Engineer: The target is a Bacillus phage integrase N-terminal SAM-like domain-containing protein, possibly just one domain of it: MNFKTWLKNEGKREQTIQVYVRSVRQFMEWLQISHERNWNPDEISAKVIHEWIHHMQTIEKVAKPTINKRIASLKVYWSYLIEQCISQPKNGSFQS

The starting binder is a nanobody: EVQLVESGGGLVQAGGSLRLSCVASGIEIRDTVLAWYRQPPGNERDWVATIGDTTTTYADSVKGRFTVSRDNAKNTLYLQMNSLEPEDTATYYCWDPLNPIWGQGTLVTVSS

Predicted starting complex, target first:
Amino acid sequence: MNFKTWLKNEGKREQTIQVYVRSVRQFMEWLQISHERNWNPDEISAKVIHEWIHHMQTIEKVAKPTINKRIASLKVYWSYLIEQCISQPKNGSFQS
Amino acid sequence: EVQLVESGGGLVQAGGSLRLSCVASGIEIRDTVLAWYRQPPGNERDWVATIGDTTTTYADSVKGRFTVSRDNAKNTLYLQMNSLEPEDTATYYCWDPLNPIWGQGTLVTVSS
């Protein structure tokens, strides 16, 4: 089951679905730049998440509320991955 | 069910061109990030190119020769390969990292 369909089945509203999908896509685009050869769900770690937060804070200058929303979207995405039996976080990838 | 199906592989002479297609079903390609990977005979799978909403990136070995594009209306990802070299011989795969889905691959053979 793809992520967008899973969000619909979880009863999310269309606007919320679009925010979550966009946020995860932004993360994947950034992740590809940083991990160009070997990206897969099992390679997402707390270190990678902290690197993305740092990038958004210092390079892109993203406002804190927007960063928090993007991280919340990743937590929802992580629940999707676990439910699909796709990935297992090694050190709690969403710990700050 | 989500599927990615590659096509357009074949035998081509060095210096030639090929266009690969990856047709997606069960997802809309505008909602994800798509990538091309390749696996040379007897080797590991290597990243080739990625296309997202705002970014397009290439491995150094293919920059200037390969172009990735997409057609959202046809739900299809493309890889235009020009100036092909024997080292480009590989099975080429379409990859969706967001919904983690691999295609089954298409073989490209570049003869000298």
């Amino acid at each position: 089951m793809n992520f967008k369909t899973w969000l619909k089945n979880e009863g999310k509203r269309e606007q919320t679905i679009q925010v979550y999908v966009r946020s995860v896509r932004q993360f994947m685009e950034w992740l590809q730049i940083s991990h160009e050869r070997n990206w897969n769900p099992d390679e997402i770690s707390a270190k990678v998440i902290h690197e993305w937060i740092h990038h958004m804070q210092t390079i892109e200058k993203v406002a804190k509320p927007t960063i928090n929303k993007r991280i919340a979207s990743l937590k929802v995405y992580w629940s999707y991955l676990i439910e699909q039996c796709i990935s297992q976080p090694k050190n709690g990838s969403f710990q700050s | 069910e989500v599927q990615l199906v590659e096509s357009g592989g074949g035998l081509v002479q060095a210096g030639g061109s090929l266009r690969l297609s990856c047709v997606a079903s069960g997802i809309e390609i505008r909602d994800t990030v798509l990538a091309w990977y390749r696996q040379p005979p007897g080797n590991e799978r290597d990243w080739v190119a990625t296309i997202g909403d705002t970014t397009t990136t290439y491995a150094d070995s293919v920059k200037g020769r390969f172009t990735v594009s997409r057609d959202n209306a046809k739900n299809t990802l493309y890889l235009q390969m020009n100036s092909l070299e024997p080292e480009d011989t590989a099975t080429y795969y379409c990859w969706d990292p967001l919904n983690p889905i691999w295609g089954q691959g298409t073989l490209v053979t570049v003869s000298s």

How does it sit, numbering each chain sequentially?

Analyst: CDR3's Leu98 nestles among target Phe3, Val24, Arg25, Met28 and Tyr77. CDR1 reaches target Asn2, Lys4 and Arg25, CDR2 lies along target Arg25, Glu29 and Gln32, and the framework meets the target loop around Arg37. All structures and outcomes here are computed, with none checked by experiment.

Engineer: The first variant changes binder Gly26 to Leu and Gly52 to Leu. Gly26's backbone hydrogen-bonds to target Asn2, and Gly52 grazes target Glu29. Should these edits go forward?

Analyst: No, predicted binding falls sharply. No reliable pose emerges. Either glycine may occupy a spot too tight for leucine.

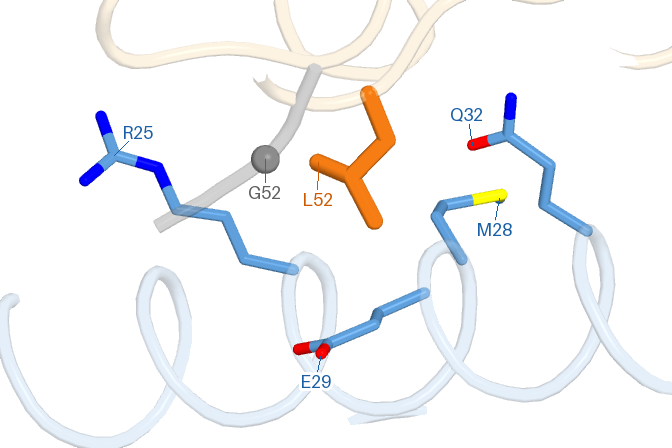
Gly52 to Leu near target Arg25, Met28, Glu29 and Gln32, with the old side chain gray, the new orange and target residues blue. Each close-up shows one of several predicted models, with close polar atoms joined by dashes; the discussion ignores those that don't recur across predictions.

Engineer: Does Ile27 to Thr with Pro100 to Thr outperform the baseline? Ile27 rests against target Asn2, and Pro100 against target Pro41, Leu81 and Ile86.

Analyst: It is predicted to underperform. Both threonines only skim the target, so lost packing may be responsible, though at which position is unclear.

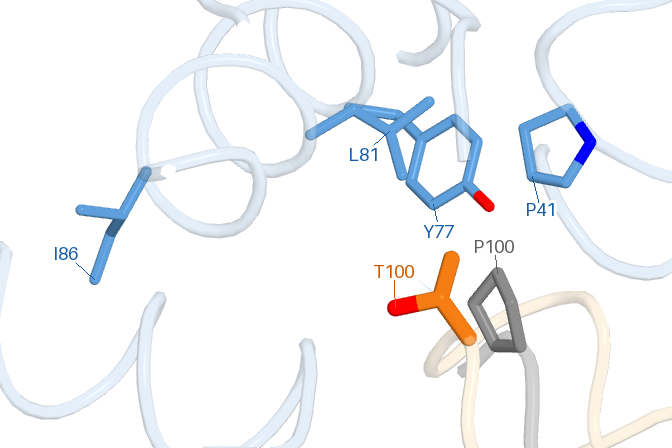
Pro100 to Thr near target Pro41, Tyr77, Leu81 and Ile86.

Engineer: Is Asp31 to Gly with Thr32 to Pro neutral? Asp31 forms a salt bridge with target Lys4 and touches target Val21, while Thr32 brushes target Arg25.

Analyst: No, it is modelled as very detrimental, with no dependable pose. Removing the charge or reshaping CDR1's backbone could each explain that.

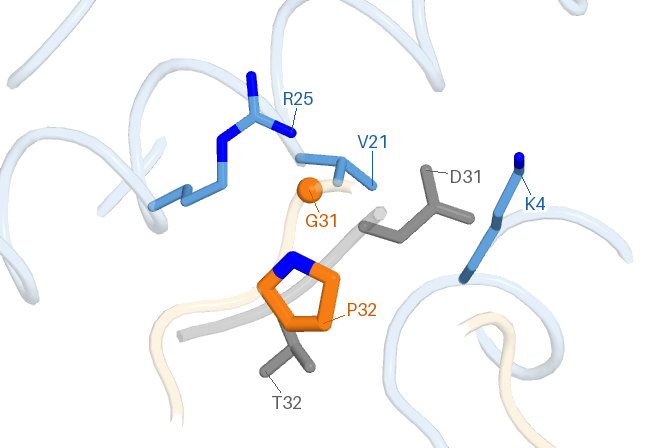
Asp31 to Gly and Thr32 to Pro, overlaid on the earlier pose, near target Lys4, Val21 and Arg25.

Engineer: Gly52 lies lightly against target Glu29, and Thr57 against target Gln32 and Ile33. Should we adopt Gly52 to Ala with Thr57 to Ser?

Analyst: No, they seem to undermine predicted binding badly. Again the placement is uncertain. Both variants replacing Gly52 fare poorly, hinting that it has no room for a side chain, though neither isolates it.

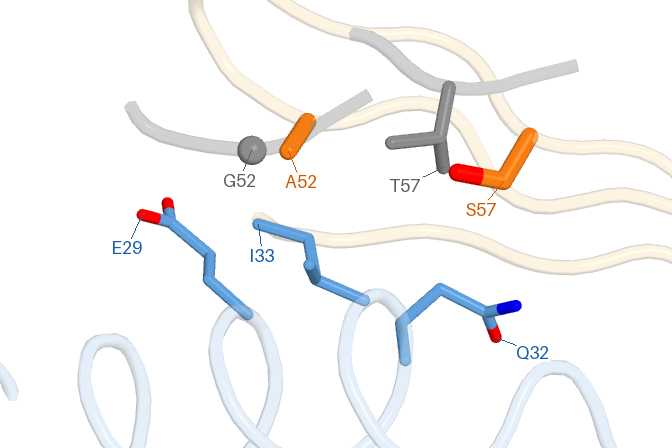
Gly52 to Ala and Thr57 to Ser near target Glu29, Gln32 and Ile33.

Engineer: Does Pro97 to Trp with Leu98 to Glu beat the baseline? Pro97 touches target Trp39, while Leu98 fills its hydrophobic patch and bonds through its backbone to target Tyr77.

Analyst: Predicted performance is on par, so the baseline stays. The pose shifts, and Trp97 takes over much of that patch and the Tyr77 bond, probably compensating for the leucine. Glu98 makes a backbone bond with target Phe3.

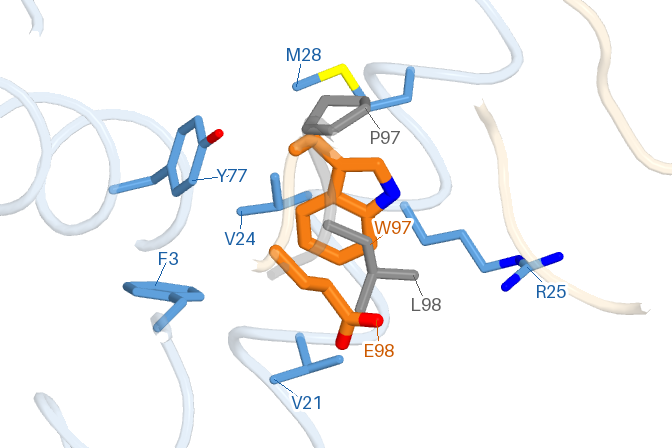
Pro97 to Trp and Leu98 to Glu, with the old binder overlaid on the new pose, near target Phe3, Val24, Met28 and Tyr77.

Engineer: Is Pro97 to Lys alone, at that same contact with target Trp39, neutral?

Analyst: No, it is predicted to be beneficial and becomes the baseline. Lys97 lies against target Met28 and Trp39 and hydrogen-bonds to target Gln32. Its long hydrocarbon stem and polar tip plausibly suit this mixed surface.

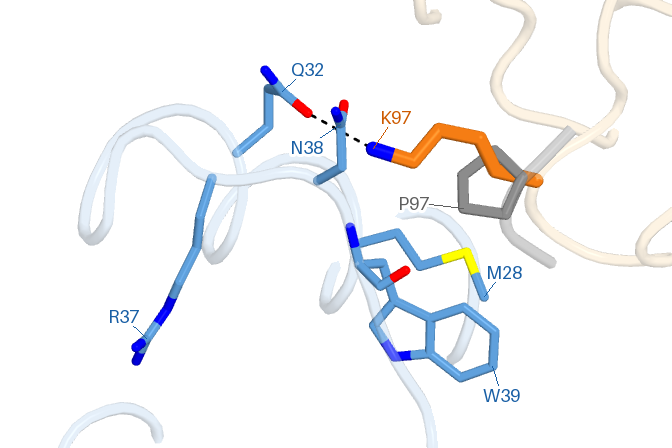
Pro97 to Lys near target Met28, Gln32 and Trp39.

Engineer: Should Thr55 to Ser go forward? Thr55 hydrogen-bonds to target Glu29 and leans on it and target Ile33.

Analyst: It is optional, as modelled binding seems unaffected, and the baseline keeps threonine. Serine preserves the contacts, suggesting the methyl group is dispensable.

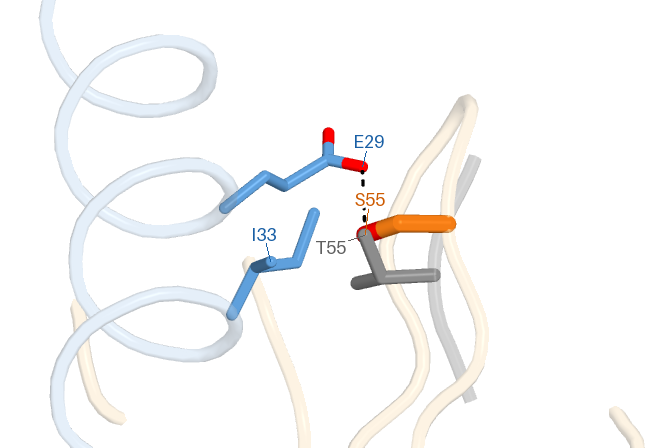
Thr55 to Ser near target Glu29 and Ile33.

Engineer: Does Lys97 to Met with Leu98 to Glu come out ahead? Lys97 touches target Met28, Gln32 and Trp39, and Leu98 occupies the patch around target Val24.

Analyst: It falls far behind in the predictions. There is no credible pose. Perhaps methionine cannot cover the vacated patch as tryptophan does, and lysine's polar tip is gone too.

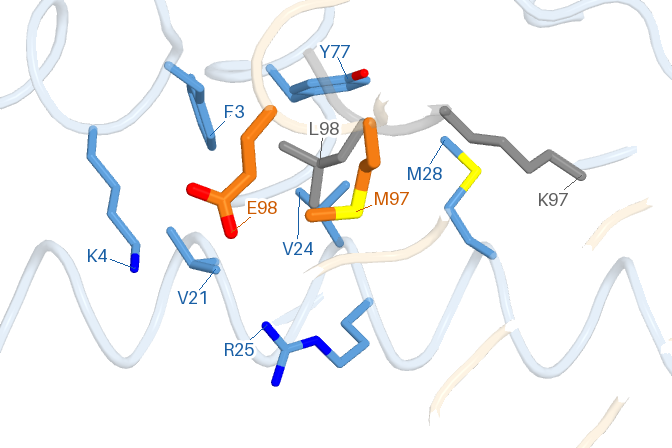
Lys97 to Met and Leu98 to Glu near target Phe3, Val24, Met28 and Tyr77.

Engineer: Is Gly26 to Thr with Pro100 to Val neutral? Gly26 has its backbone bond to target Asn2, and Pro100 now just grazes target Tyr77.

Analyst: Yes, computationally neutral, so the baseline stands. Thr26 loses the bond, while Val100 meets target Ile86. The effects may cancel, or both may be small.

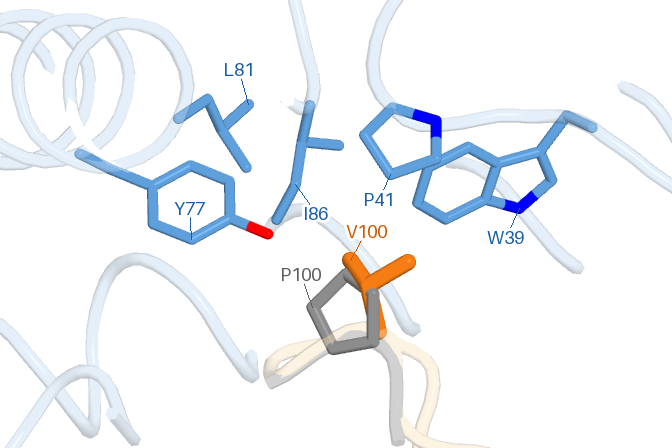
Pro100 to Val near target Pro41, Tyr77, Leu81 and Ile86.

Engineer: Should we take Val33 to Phe with Thr55 to Ser? Val33 hardly reaches target Arg25, Met28 and Glu29, and Thr55 bonds to that glutamate.

Analyst: Yes, they are expected to boost binding, and both enter the baseline. Phe33 spreads across target Met28, Glu29, Gln32 and Trp39, although Lys97 loses its Gln32 bond. Since Ser55 alone is neutral, the ring filling spare space probably explains the gain.

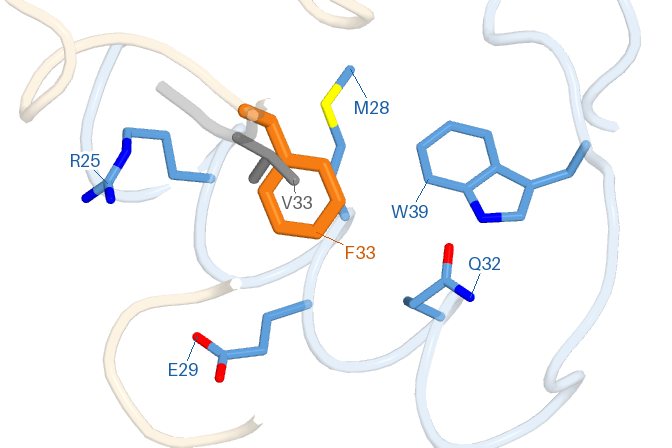
Val33 to Phe near target Met28, Glu29, Gln32 and Trp39.

Engineer: Does Thr32 to Ala with Asp53 to Ala outperform that? Thr32's backbone now bonds to target Arg25. Asp53 forms a salt bridge with that arginine and a backbone bond to target Glu29, whose like charge sits close.

Analyst: It is predicted to underperform badly. The pose moves, those bonds vanish, and Asp31 loses target Lys4. The lost attractions apparently outweigh any relief from repulsion.

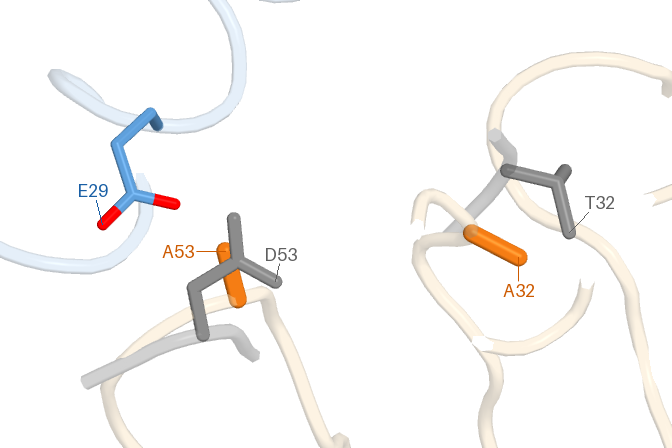
Thr32 to Ala and Asp53 to Ala, with the old binder overlaid on the new pose, near target Glu29.

Engineer: Is Thr54 to Asn with Pro100 to Asn neutral? Thr54 bonds to target Glu29 through backbone and side chain, and Pro100 now touches target Leu81.

Analyst: No, it is modelled as beneficial, and both edits join the baseline. Asn54 keeps only the backbone bond and Asn100 makes no lasting contact, so the contacts don't explain the gain.

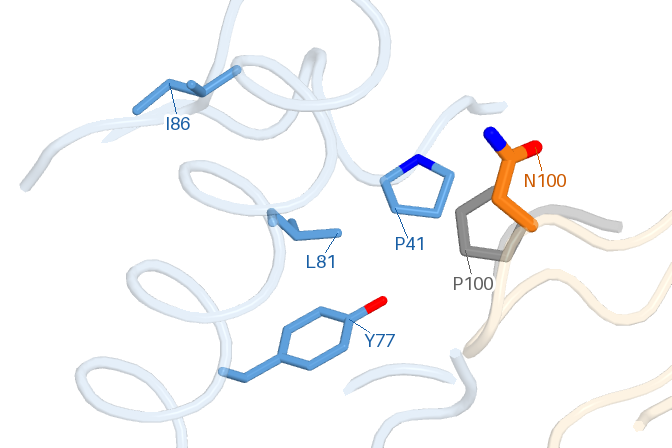
Pro100 to Asn near target Pro41, Tyr77, Leu81 and Ile86.

Engineer: Should Leu98 to Val with Asn99 to Phe advance? Leu98 contacts target Phe3, Val24, Met28 and Tyr77. Asn99 touches target Asn2 and bonds to target Phe3's backbone.

Analyst: No, predicted binding drops steeply. In a shifted pose, Val98 loses Phe3 and Tyr77, Phe99 lies against target Lys4 and Val21, and Asp31's salt bridge breaks. Valine may be too short, or phenylalanine too bulky.

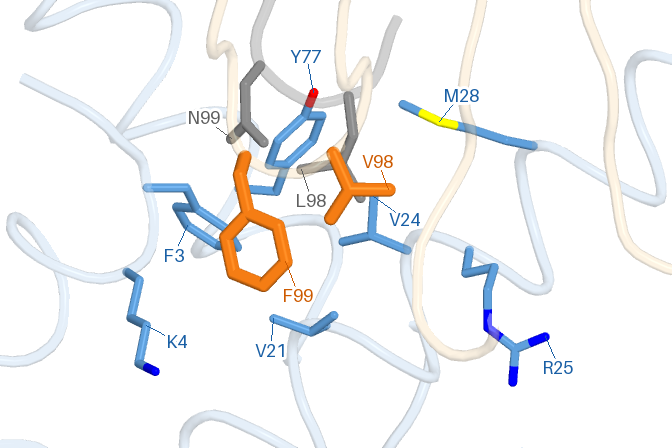
Leu98 to Val and Asn99 to Phe near target Phe3, Lys4, Val21, Val24 and Tyr77.

Engineer: Does Ser55 to Thr with Asn99 to Ser beat the baseline? Ser55 contacts target Glu29 and Ile33, and Asn99 target Asn2 and Phe3.

Analyst: It is computed to do far worse. Most contacts survive, and Ser99 adds a bond to target Tyr80, so they offer no explanation. The earlier neutral swap at 55 casts suspicion on Ser99.

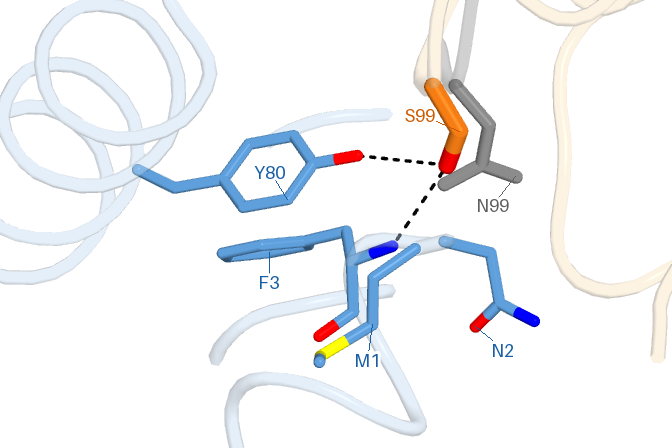
Asn99 to Ser near target Met1, Asn2, Phe3 and Tyr80.

Engineer: Is Ile27 to Ser with Asn99 to Tyr neutral? Both old residues touch target Asn2, and Asn99 bonds to target Phe3.

Analyst: No, it is predicted to be very detrimental. Ser27 loses contact, and Tyr99 touches Asn2 and Phe3 without the bond. Either edit could loosen the grip on the target's N-terminus.

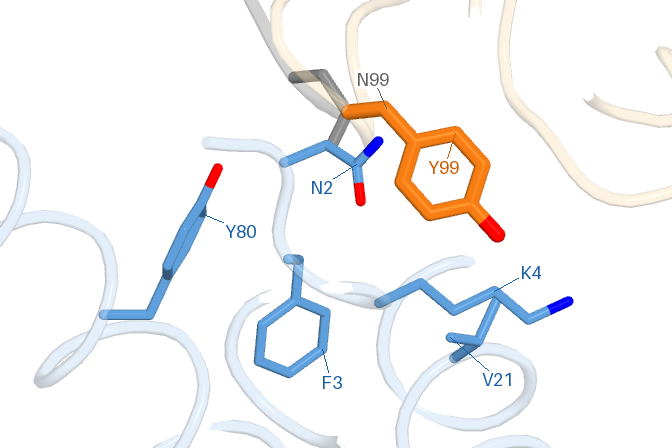
Asn99 to Tyr near target Asn2, Phe3, Lys4 and Tyr80.

Engineer: Should we carry Asp31 to Pro with Thr32 to Ser? Asp31 pairs with target Lys4, and Thr32's backbone with target Arg25.

Analyst: No, they seem to undermine modelled binding severely. Both interactions disappear, and Pro31 only brushes Arg25. Proline removes the charge and may distort the loop.

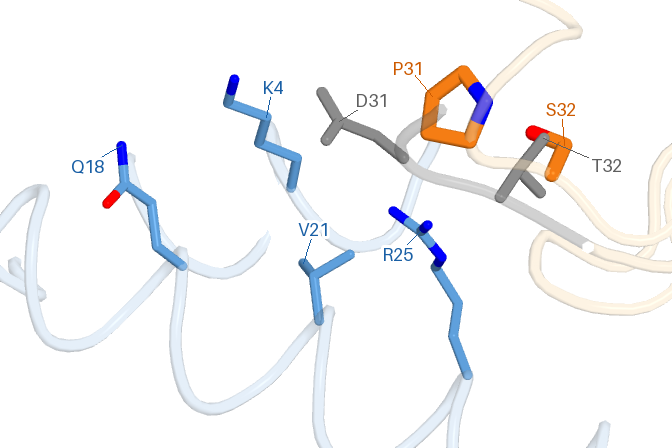
Asp31 to Pro and Thr32 to Ser near target Lys4, Val21 and Arg25.

Engineer: Does Asn54 to Tyr outperform the baseline? Asn54's backbone bonds to target Glu29.

Analyst: Predicted performance is level, so asparagine stays. Tyr54 keeps the bond and adds packing against Glu29, suggesting the backbone does the main work here.

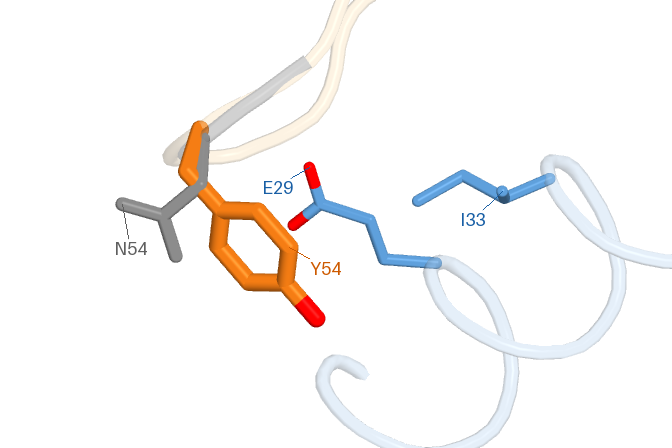
Asn54 to Tyr near target Glu29 and Ile33.

Engineer: Is Thr32 to Ser alone neutral, given Thr32's backbone bond to target Arg25?

Analyst: Yes, it is predicted to be neutral, and the baseline stands. The bond persists, which points to Pro31 as the trouble in the earlier pair.

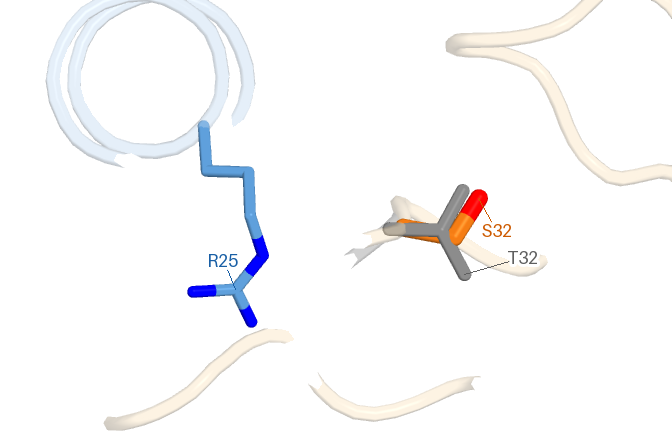
Thr32 to Ser near target Arg25.

Engineer: Which design is best overall?

Analyst: The one with Val33 to Phe, Thr54 to Asn, Thr55 to Ser, Pro97 to Lys and Pro100 to Asn. It has a confidently modelled interface and is predicted to bind far better than the start: EVQLVESGGGLVQAGGSLRLSCVASGIEIRDTFLAWYRQPPGNERDWVATIGDNSTTYADSVKGRFTVSRDNAKNTLYLQMNSLEPEDTATYYCWDKLNNIWGQGTLVTVSS

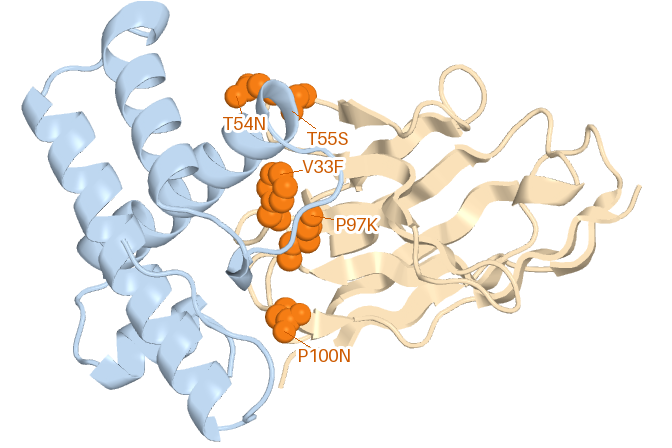
The final complex, with the target pale blue, the binder pale orange and changed side chains as orange spheres.

Engineer: What does this target want from a binder?

Analyst: The predictions favor hydrophobic cover over target Phe3, Val24, Met28 and Tyr77, supplied by Leu98, with an aromatic ring at binder position 33 and lysine at 97 meeting target Trp39. They favor acidic Asp31 and Asp53 opposite target Lys4 and Arg25, and a small hydroxyl side chain at 55 beside target Glu29. Binder positions 54 and 100 appear more tolerant.

They disfavor proline at 31 and leaving the hydrophobic patch uncovered. Replacing Gly52, Asn99 or Asp53, or shrinking Ile27, also looks risky, though that evidence comes only from paired edits.